Q: What are the two sequences?

A: The target is the Spo0A C-terminal domain-containing protein from Bacillota: MGSRRAVAVEYLLSLGFKPGNSGFYYLSDLITMRLSGEEIAPLSTCGYPKVGRKYKKSAATVDKSIQNAISGAWMRGDIDTLYLQFGNTVSSDRGKPGNLQFVFQACENLRCSRISGSGNEK

The starting design is an 88-residue minibinder: DERREAERALIEWAKQNFKNAMADQFGEGLRDYAEEVFDDAEDFFSEVARPIVARTPPGDYHRAMWKAVQKLYSKVAQSPELKAALAQ

Computed backbone of the complex, before any changes:
């Protein structure tokens, strides 16, 4: 549990997220929860309330904070790396993924980079 | 022609993503300062869009153009005018 969170934190830092942004910590928790097998979808009724209880924030605040964190990473990060790792989640209309798409793809990217076949099933 | 339409569409896409980034990072009130940047932004995005549309497969337009959006955002985010507006 704790080591999964540290892996999520390091991953987000590598993408250009700032540790002072509250959305960074909300994303770290959502990624950790999903990697541990805990249900987080739908975000509005499941993941956001769970994170909101931890930080004493509304689901709407959690949602907006995550959106702002991803937007910040997309404006500061290496766009070639971001497209390599998240490009399949970016629609033709939008330049960046939505919150749930980001979390799900981040989890897939982490599963592939950890230890292939060590007990993680798709 | 199709090339000019693609250039205009790509420029408009870049302007929208730039405006959304400004609002996301600095607040909705900062959209008012985008008008002072938009003349520069339109010229800048036009100069970038033209070679992208001429040389790049259409599926890669947005990835190539994001670099221009990031460059302009970085310039504006460090500008004295934005710093003065945020200090008010």
């Amino acid at each position: 549990m704790g080591s999964r969170r540290a892996v999520a934190v390091e991953y987000l830092l590598s993408l250009g997220f700032k540790p002072g942004n509250s959305g960074f910590y909300y994303l770290s928790d959502l990624i950790t929860m999903r990697l541990s097998g805990e249900e987080i979808a739908p975000l509005s009724t499941c993941g956001y309330p769970k994170v909101g209880r931890k930080y004493k924030k509304s689901a709407a605040t959690v949602d907006k904070s995550i959106q702002n964190a991803i937007s910040g990473a997309w404006m500061r990060g290496d766009i070639d790396t971001l497209y390599l790792q998240f490009g399949n989640t970016v629609s033709s209309d939008r330049g960046k993924p939505g919150n749930l798409q980001f979390v799900f793809q981040a989890c897939e990217n982490l599963r592939c980079s950890r230890i292939s076949g060590s007990g993680n099933e798709k | 022609d199709e090339r000019r339409e693609a250039e205009r569409a790509l420029i408009e896409w870049a302007k929208q993503n730039f405006k959304n980034a400004m609002a996301d990072q600095f607040g909705e009130g900062l959209r008012d300062y985008a008008e002072e940047v938009f003349d520069d932004a339109e010229d800048f995005f036009s100069e970038v869009a033209r070679p992208i549309v001429a040389r790049t497969p259409p599926g890669d337009y947005h990835r190539a153009m994001w670099k221009a959006v990031q460059k302009l955002y970085s310039k504006v985010a460090q500008s004295p005018e934005l710093k003065a507006a945020l200090a008010q």

Q: Where do they meet?

A: The binder's first and third helices face the target's helical region from Lys64 to Tyr83 and its loop from Ser92 to Lys96. The structures and binding effects that follow are computed, not measured.

Q: What does changing the binder's Gln25 to Glu do?

A: This mutant is predicted to bind more weakly. Gln25, in the first helix, hydrogen-bonds to the backbone of target Asn68, whereas Glu only grazes target Arg76. Unlike an amide, a carboxylate cannot donate a hydrogen bond, which may explain the loss.

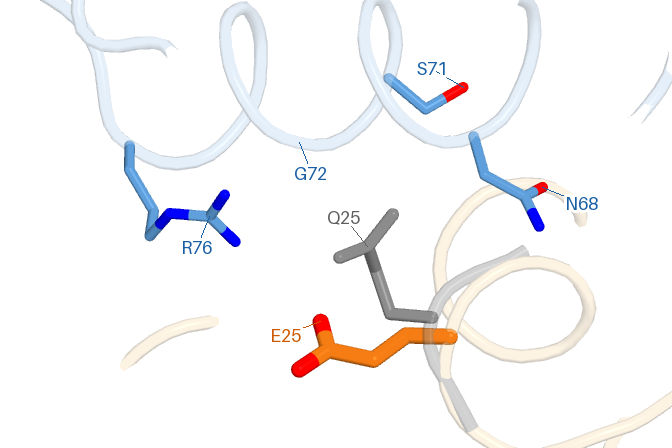
Gln25 to Glu near target Asn68 and Arg76, with the old side chain gray, the new one orange and target residues blue. These views use one predicted model apiece and draw its polar contacts as dashes; the description keeps to bonds found in a majority of the models.

Q: What about Arg63 to Val with Gln70 to Thr?

A: Computed binding goes down sharply, and the binder cannot be placed reliably. In the third helix, Arg63 forms a salt bridge with target Asp80, while Gln70 hydrogen-bonds to the backbone of target Trp74 and Gly77. Shorter side chains probably cannot reach, but neither mutation can be blamed alone.

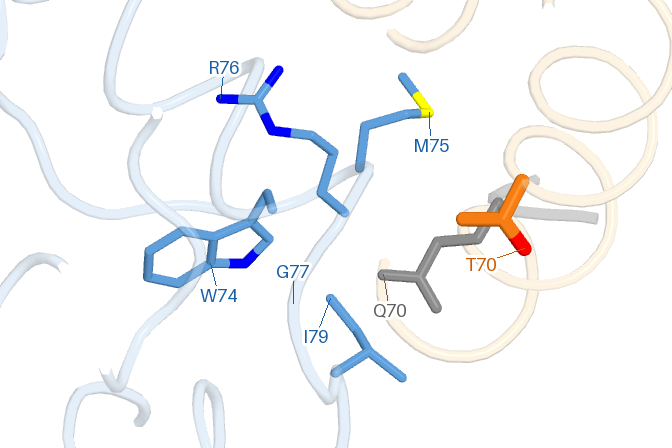
Gln70 to Thr near target Trp74, Met75 and Gly77.

Q: And Asn17 to Leu?

A: The calculation favors it, and it becomes the best design so far. Asn17, in the first helix, skims target Gly95; Leu lightly brushes target Met75 and Arg94. A nonpolar side chain may suit the methionine, though such faint contacts explain little.

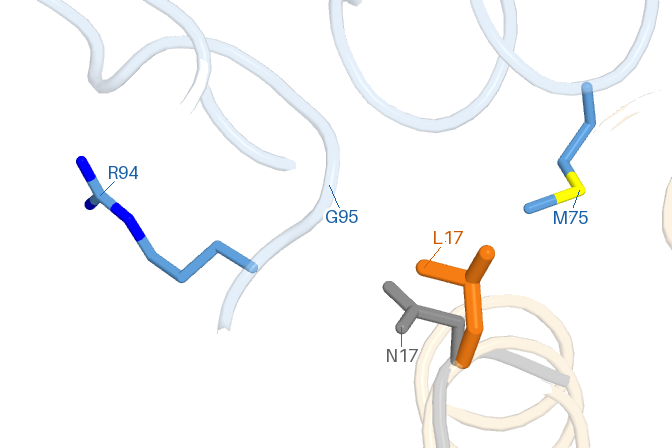
Asn17 to Leu near target Met75, Arg94 and Gly95.

Q: How does Arg63 to Gln with Tyr73 to Arg fare?

A: The pair is strongly disfavored by the calculation. Arg63 rests against target Tyr83, and Tyr73, also in the third helix, against target Met75. The mutant's placement is too uncertain to show new contacts, and either mutation could be responsible.

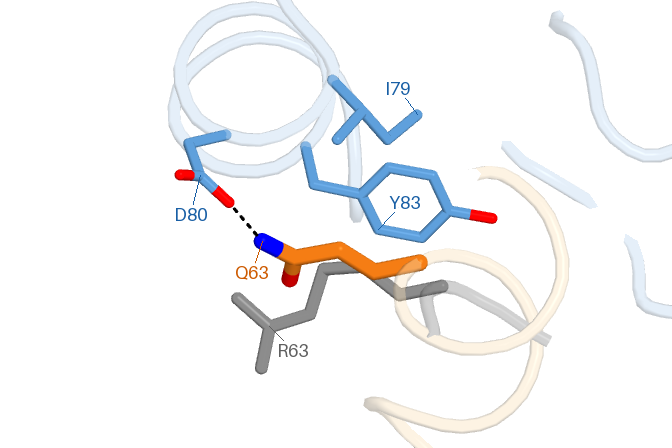
Arg63 to Gln near target Asp80 and Tyr83.

Q: What does Gln25 to Glu do with Leu17 present?

A: Computed binding falls steeply. Glu now forms a salt bridge with target Arg76, but the hydrogen bond to the backbone of target Asn68 is again lost. The charge pair apparently does not compensate.

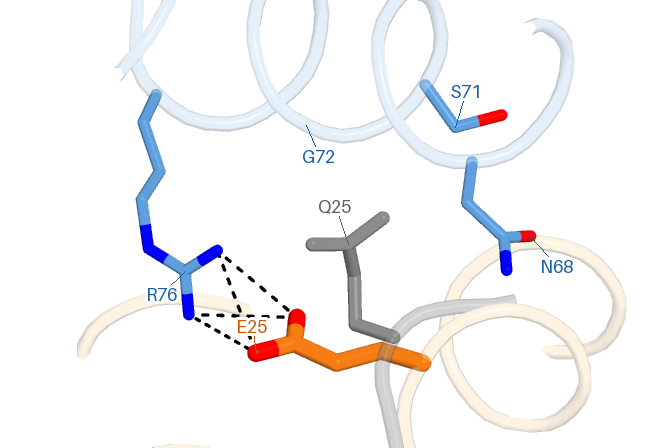
Gln25 to Glu near target Asn68 and Arg76.

Q: What about Trp66 to Ala?

A: This mutant is predicted to bind much more tightly and becomes the best design so far. Trp66, in the third helix, lies against target Trp74, Met75, Ile79, Tyr83 and Gly95; Ala touches only Ile79. The binder shifts, its Trp13 trading a backbone hydrogen bond at target Ser92 for one at Arg94, and its Leu17 reaching target Ser71. The large ring may have obstructed a better overall fit.

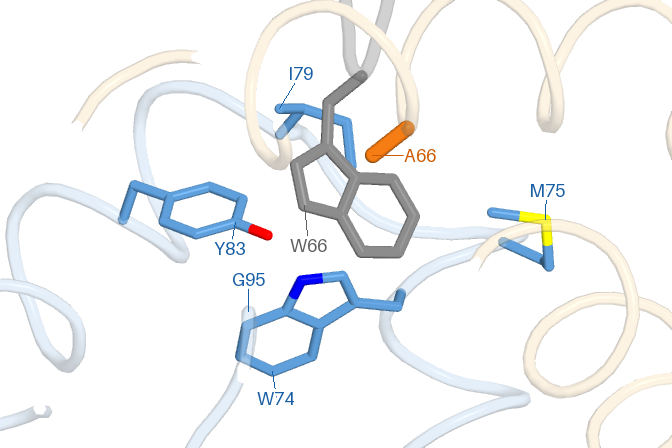
Trp66 to Ala near target Trp74, Met75, Ile79, Tyr83 and Gly95.

Q: With Leu17 and Ala66 in place, what does Arg63 to Met do?

A: Computed binding goes down a long way. Met keeps the contact with target Tyr83 but loses the salt bridge to target Asp80, and the binder's Trp13 and His62 lose hydrogen bonds to the target loop. A long side chain without the charge seems insufficient.

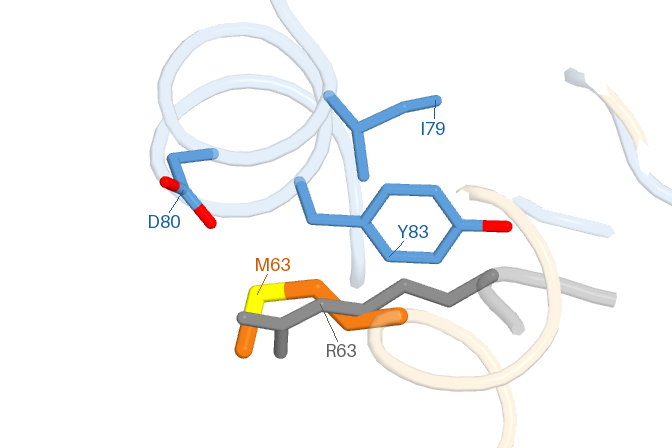
Arg63 to Met near target Asp80 and Tyr83.

Q: And Ala66 to Phe?

A: The calculation strongly disfavors it. Beyond target Ile79, Phe reaches Trp74, Met75 and Gly95, but the binder's Leu17 loses target Trp74 and its Gln70 loses Ile79. Bulk here appears to compete with neighboring contacts.

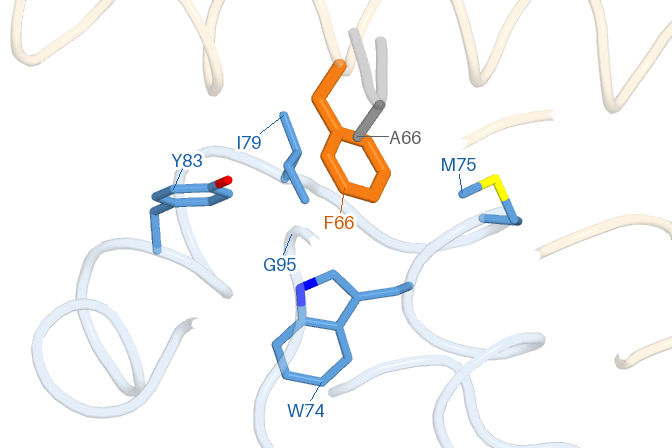
Ala66 to Phe near target Trp74, Met75, Ile79 and Gly95.

Q: How about Ala66 to Met?

A: It is predicted to bind more weakly. Met adds target Trp74 and Met75 to the Ile79 contact, while the binder's Ala21, Gln70 and Tyr73 each give up a contact. Flexibility may make it less disruptive than a ring, yet it still seems too large.

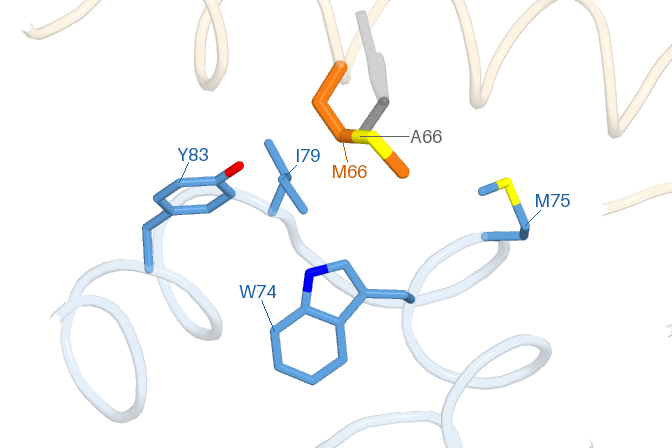
Ala66 to Met near target Trp74, Met75 and Ile79.

Q: What happens with His62 to Leu?

A: Computed binding drops sharply. His62, in the third helix, hydrogen-bonds to the backbone of target Ser92 and lies along Asp93 and Gly95. Leu merely leans on Ser92, and the binder shifts, breaking its Trp13 bond to target Arg94. This loop probably needs a polar partner.

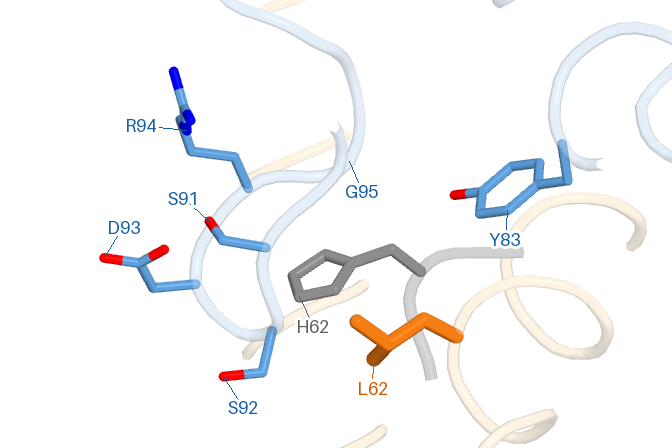
His62 to Leu near target Ser92, Asp93 and Gly95.

Q: And Ala66 to Val?

A: Computed binding is essentially unchanged, and Ala66 stays. Like Ala, Val touches only target Ile79, suggesting room for a small branched side chain.

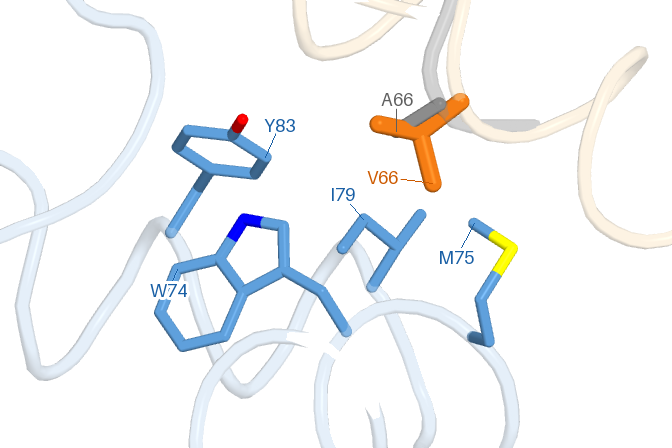
Ala66 to Val near target Ile79.

Q: What about His62 to Phe?

A: This mutant is predicted to bind far more weakly. Phe contacts target Ser92 without hydrogen-bonding to it and loses Asp93 and Gly95, while the binder's Trp13 again loses its bond to target Arg94. A ring alone apparently cannot replace histidine's polar nitrogens.

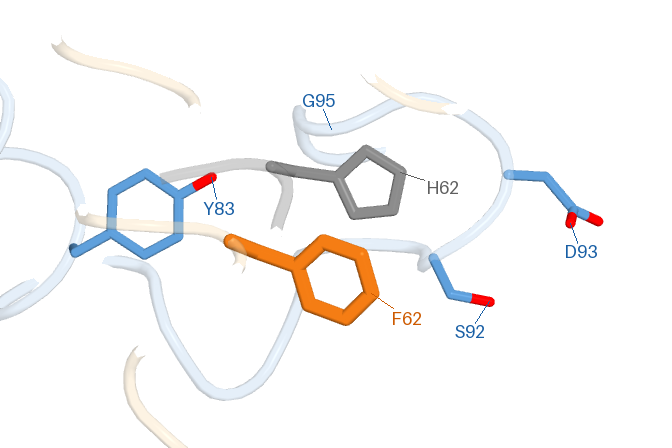
His62 to Phe near target Ser92, Asp93 and Gly95.

Q: How does Arg63 to Phe do?

A: It is heavily disfavored by the calculation, with no dependable placement of the binder. Phe might match Arg's contact with target Tyr83 but cannot pair with target Asp80, consistent with the charge mattering.

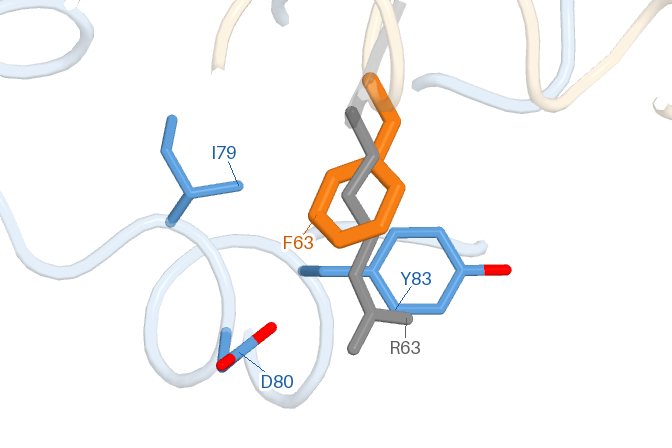
Arg63 to Phe near target Asp80 and Tyr83.

Q: And Leu17 to Thr?

A: Computed binding goes down markedly. In the best design so far, Leu17 nestles among target Ser71, Trp74, Met75 and Lys96. Thr only grazes Met75 and Arg94, and the binder shifts. It is probably too short and polar to fill that space.

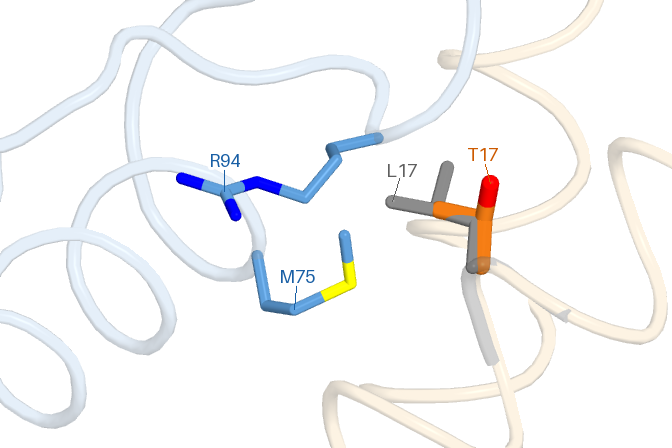
Leu17 to Thr near target Met75 and Arg94, with the old binder laid onto the new pose.

Q: What about Leu17 to Phe?

A: Much weaker binding is predicted. Phe keeps target Met75 but exchanges Ser71, Trp74 and Lys96 for Arg94 and Gly95. The binder moves, and its Trp13 loses contacts with the target loop. Shape seems to matter here as well as hydrophobicity.

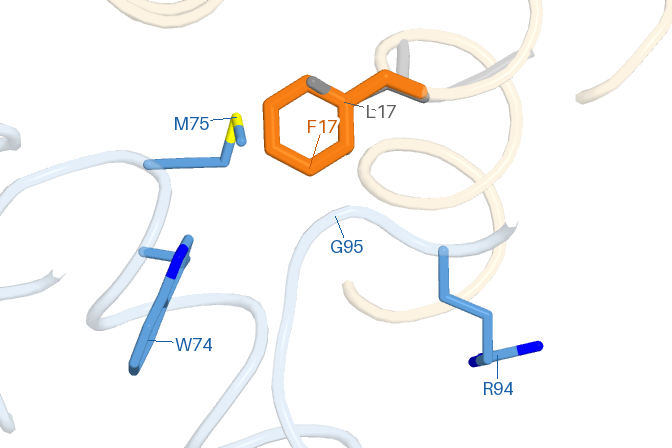
Leu17 to Phe near target Trp74, Met75, Arg94 and Gly95, with the old binder laid onto the new pose.

Q: What does Asn20 to Asp with Val69 to Tyr do?

A: Computed binding goes up, and both mutations are kept. In the first helix, Asp20 retains Asn's contact with target Asn68 and adds a salt bridge to target Lys64 and a hydrogen bond to Ser71. In the third, Tyr69 lies against target Met75, as Val did. The new charge pair plausibly helps, but neither mutation appears alone, so the credit cannot be divided.

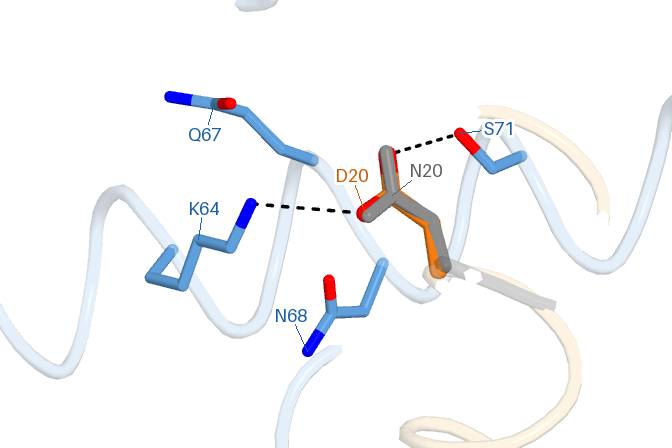
Asn20 to Asp near target Lys64, Asn68 and Ser71.

Q: Which design is best overall?

A: The one combining Asn17 to Leu, Asn20 to Asp, Trp66 to Ala and Val69 to Tyr. It has a confidently modelled interface and is predicted to bind far more tightly than the start: DERREAERALIEWAKQLFKDAMADQFGEGLRDYAEEVFDDAEDFFSEVARPIVARTPPGDYHRAMAKAYQKLYSKVAQSPELKAALAQ

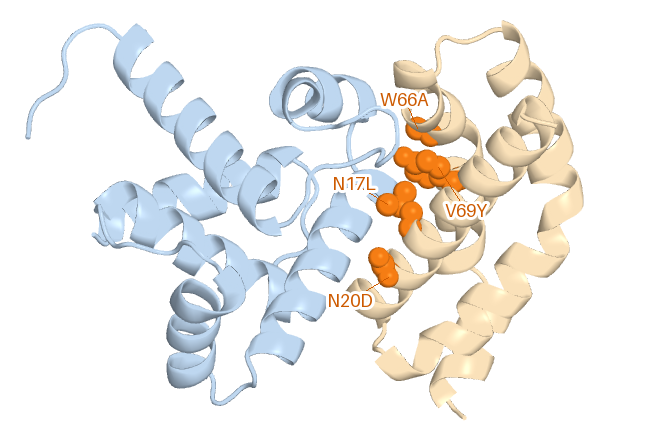
The whole final complex, with the target pale blue, the binder pale orange and side chains that differ from the start as orange spheres.

Q: What does this target want from a binder?

A: The predictions favor a nonpolar surround for target Met75, supplied by the binder's Leu17, Phe18, Ala21, Tyr69 and Tyr73. Position 17 suits leucine's size and shape, while position 66, facing target Ile79, suits a small side chain such as Ala or Val.

Around that core, they favor Arg63 opposite target Asp80 and His62 against the Ser92 to Gly95 loop, although His62's hydrogen bond is absent from the final model. Binder Trp13 and Gln70 hydrogen-bond to the target backbone and Asp20 pairs with target Lys64, but their separate contributions are unknown.

The calculations argue against bulk at binder position 66, Thr or Phe at 17, nonpolar replacements at 62 or 63, and Glu at 25. Extra contacts at one position can come with a poorer predicted fit for the binder as a whole.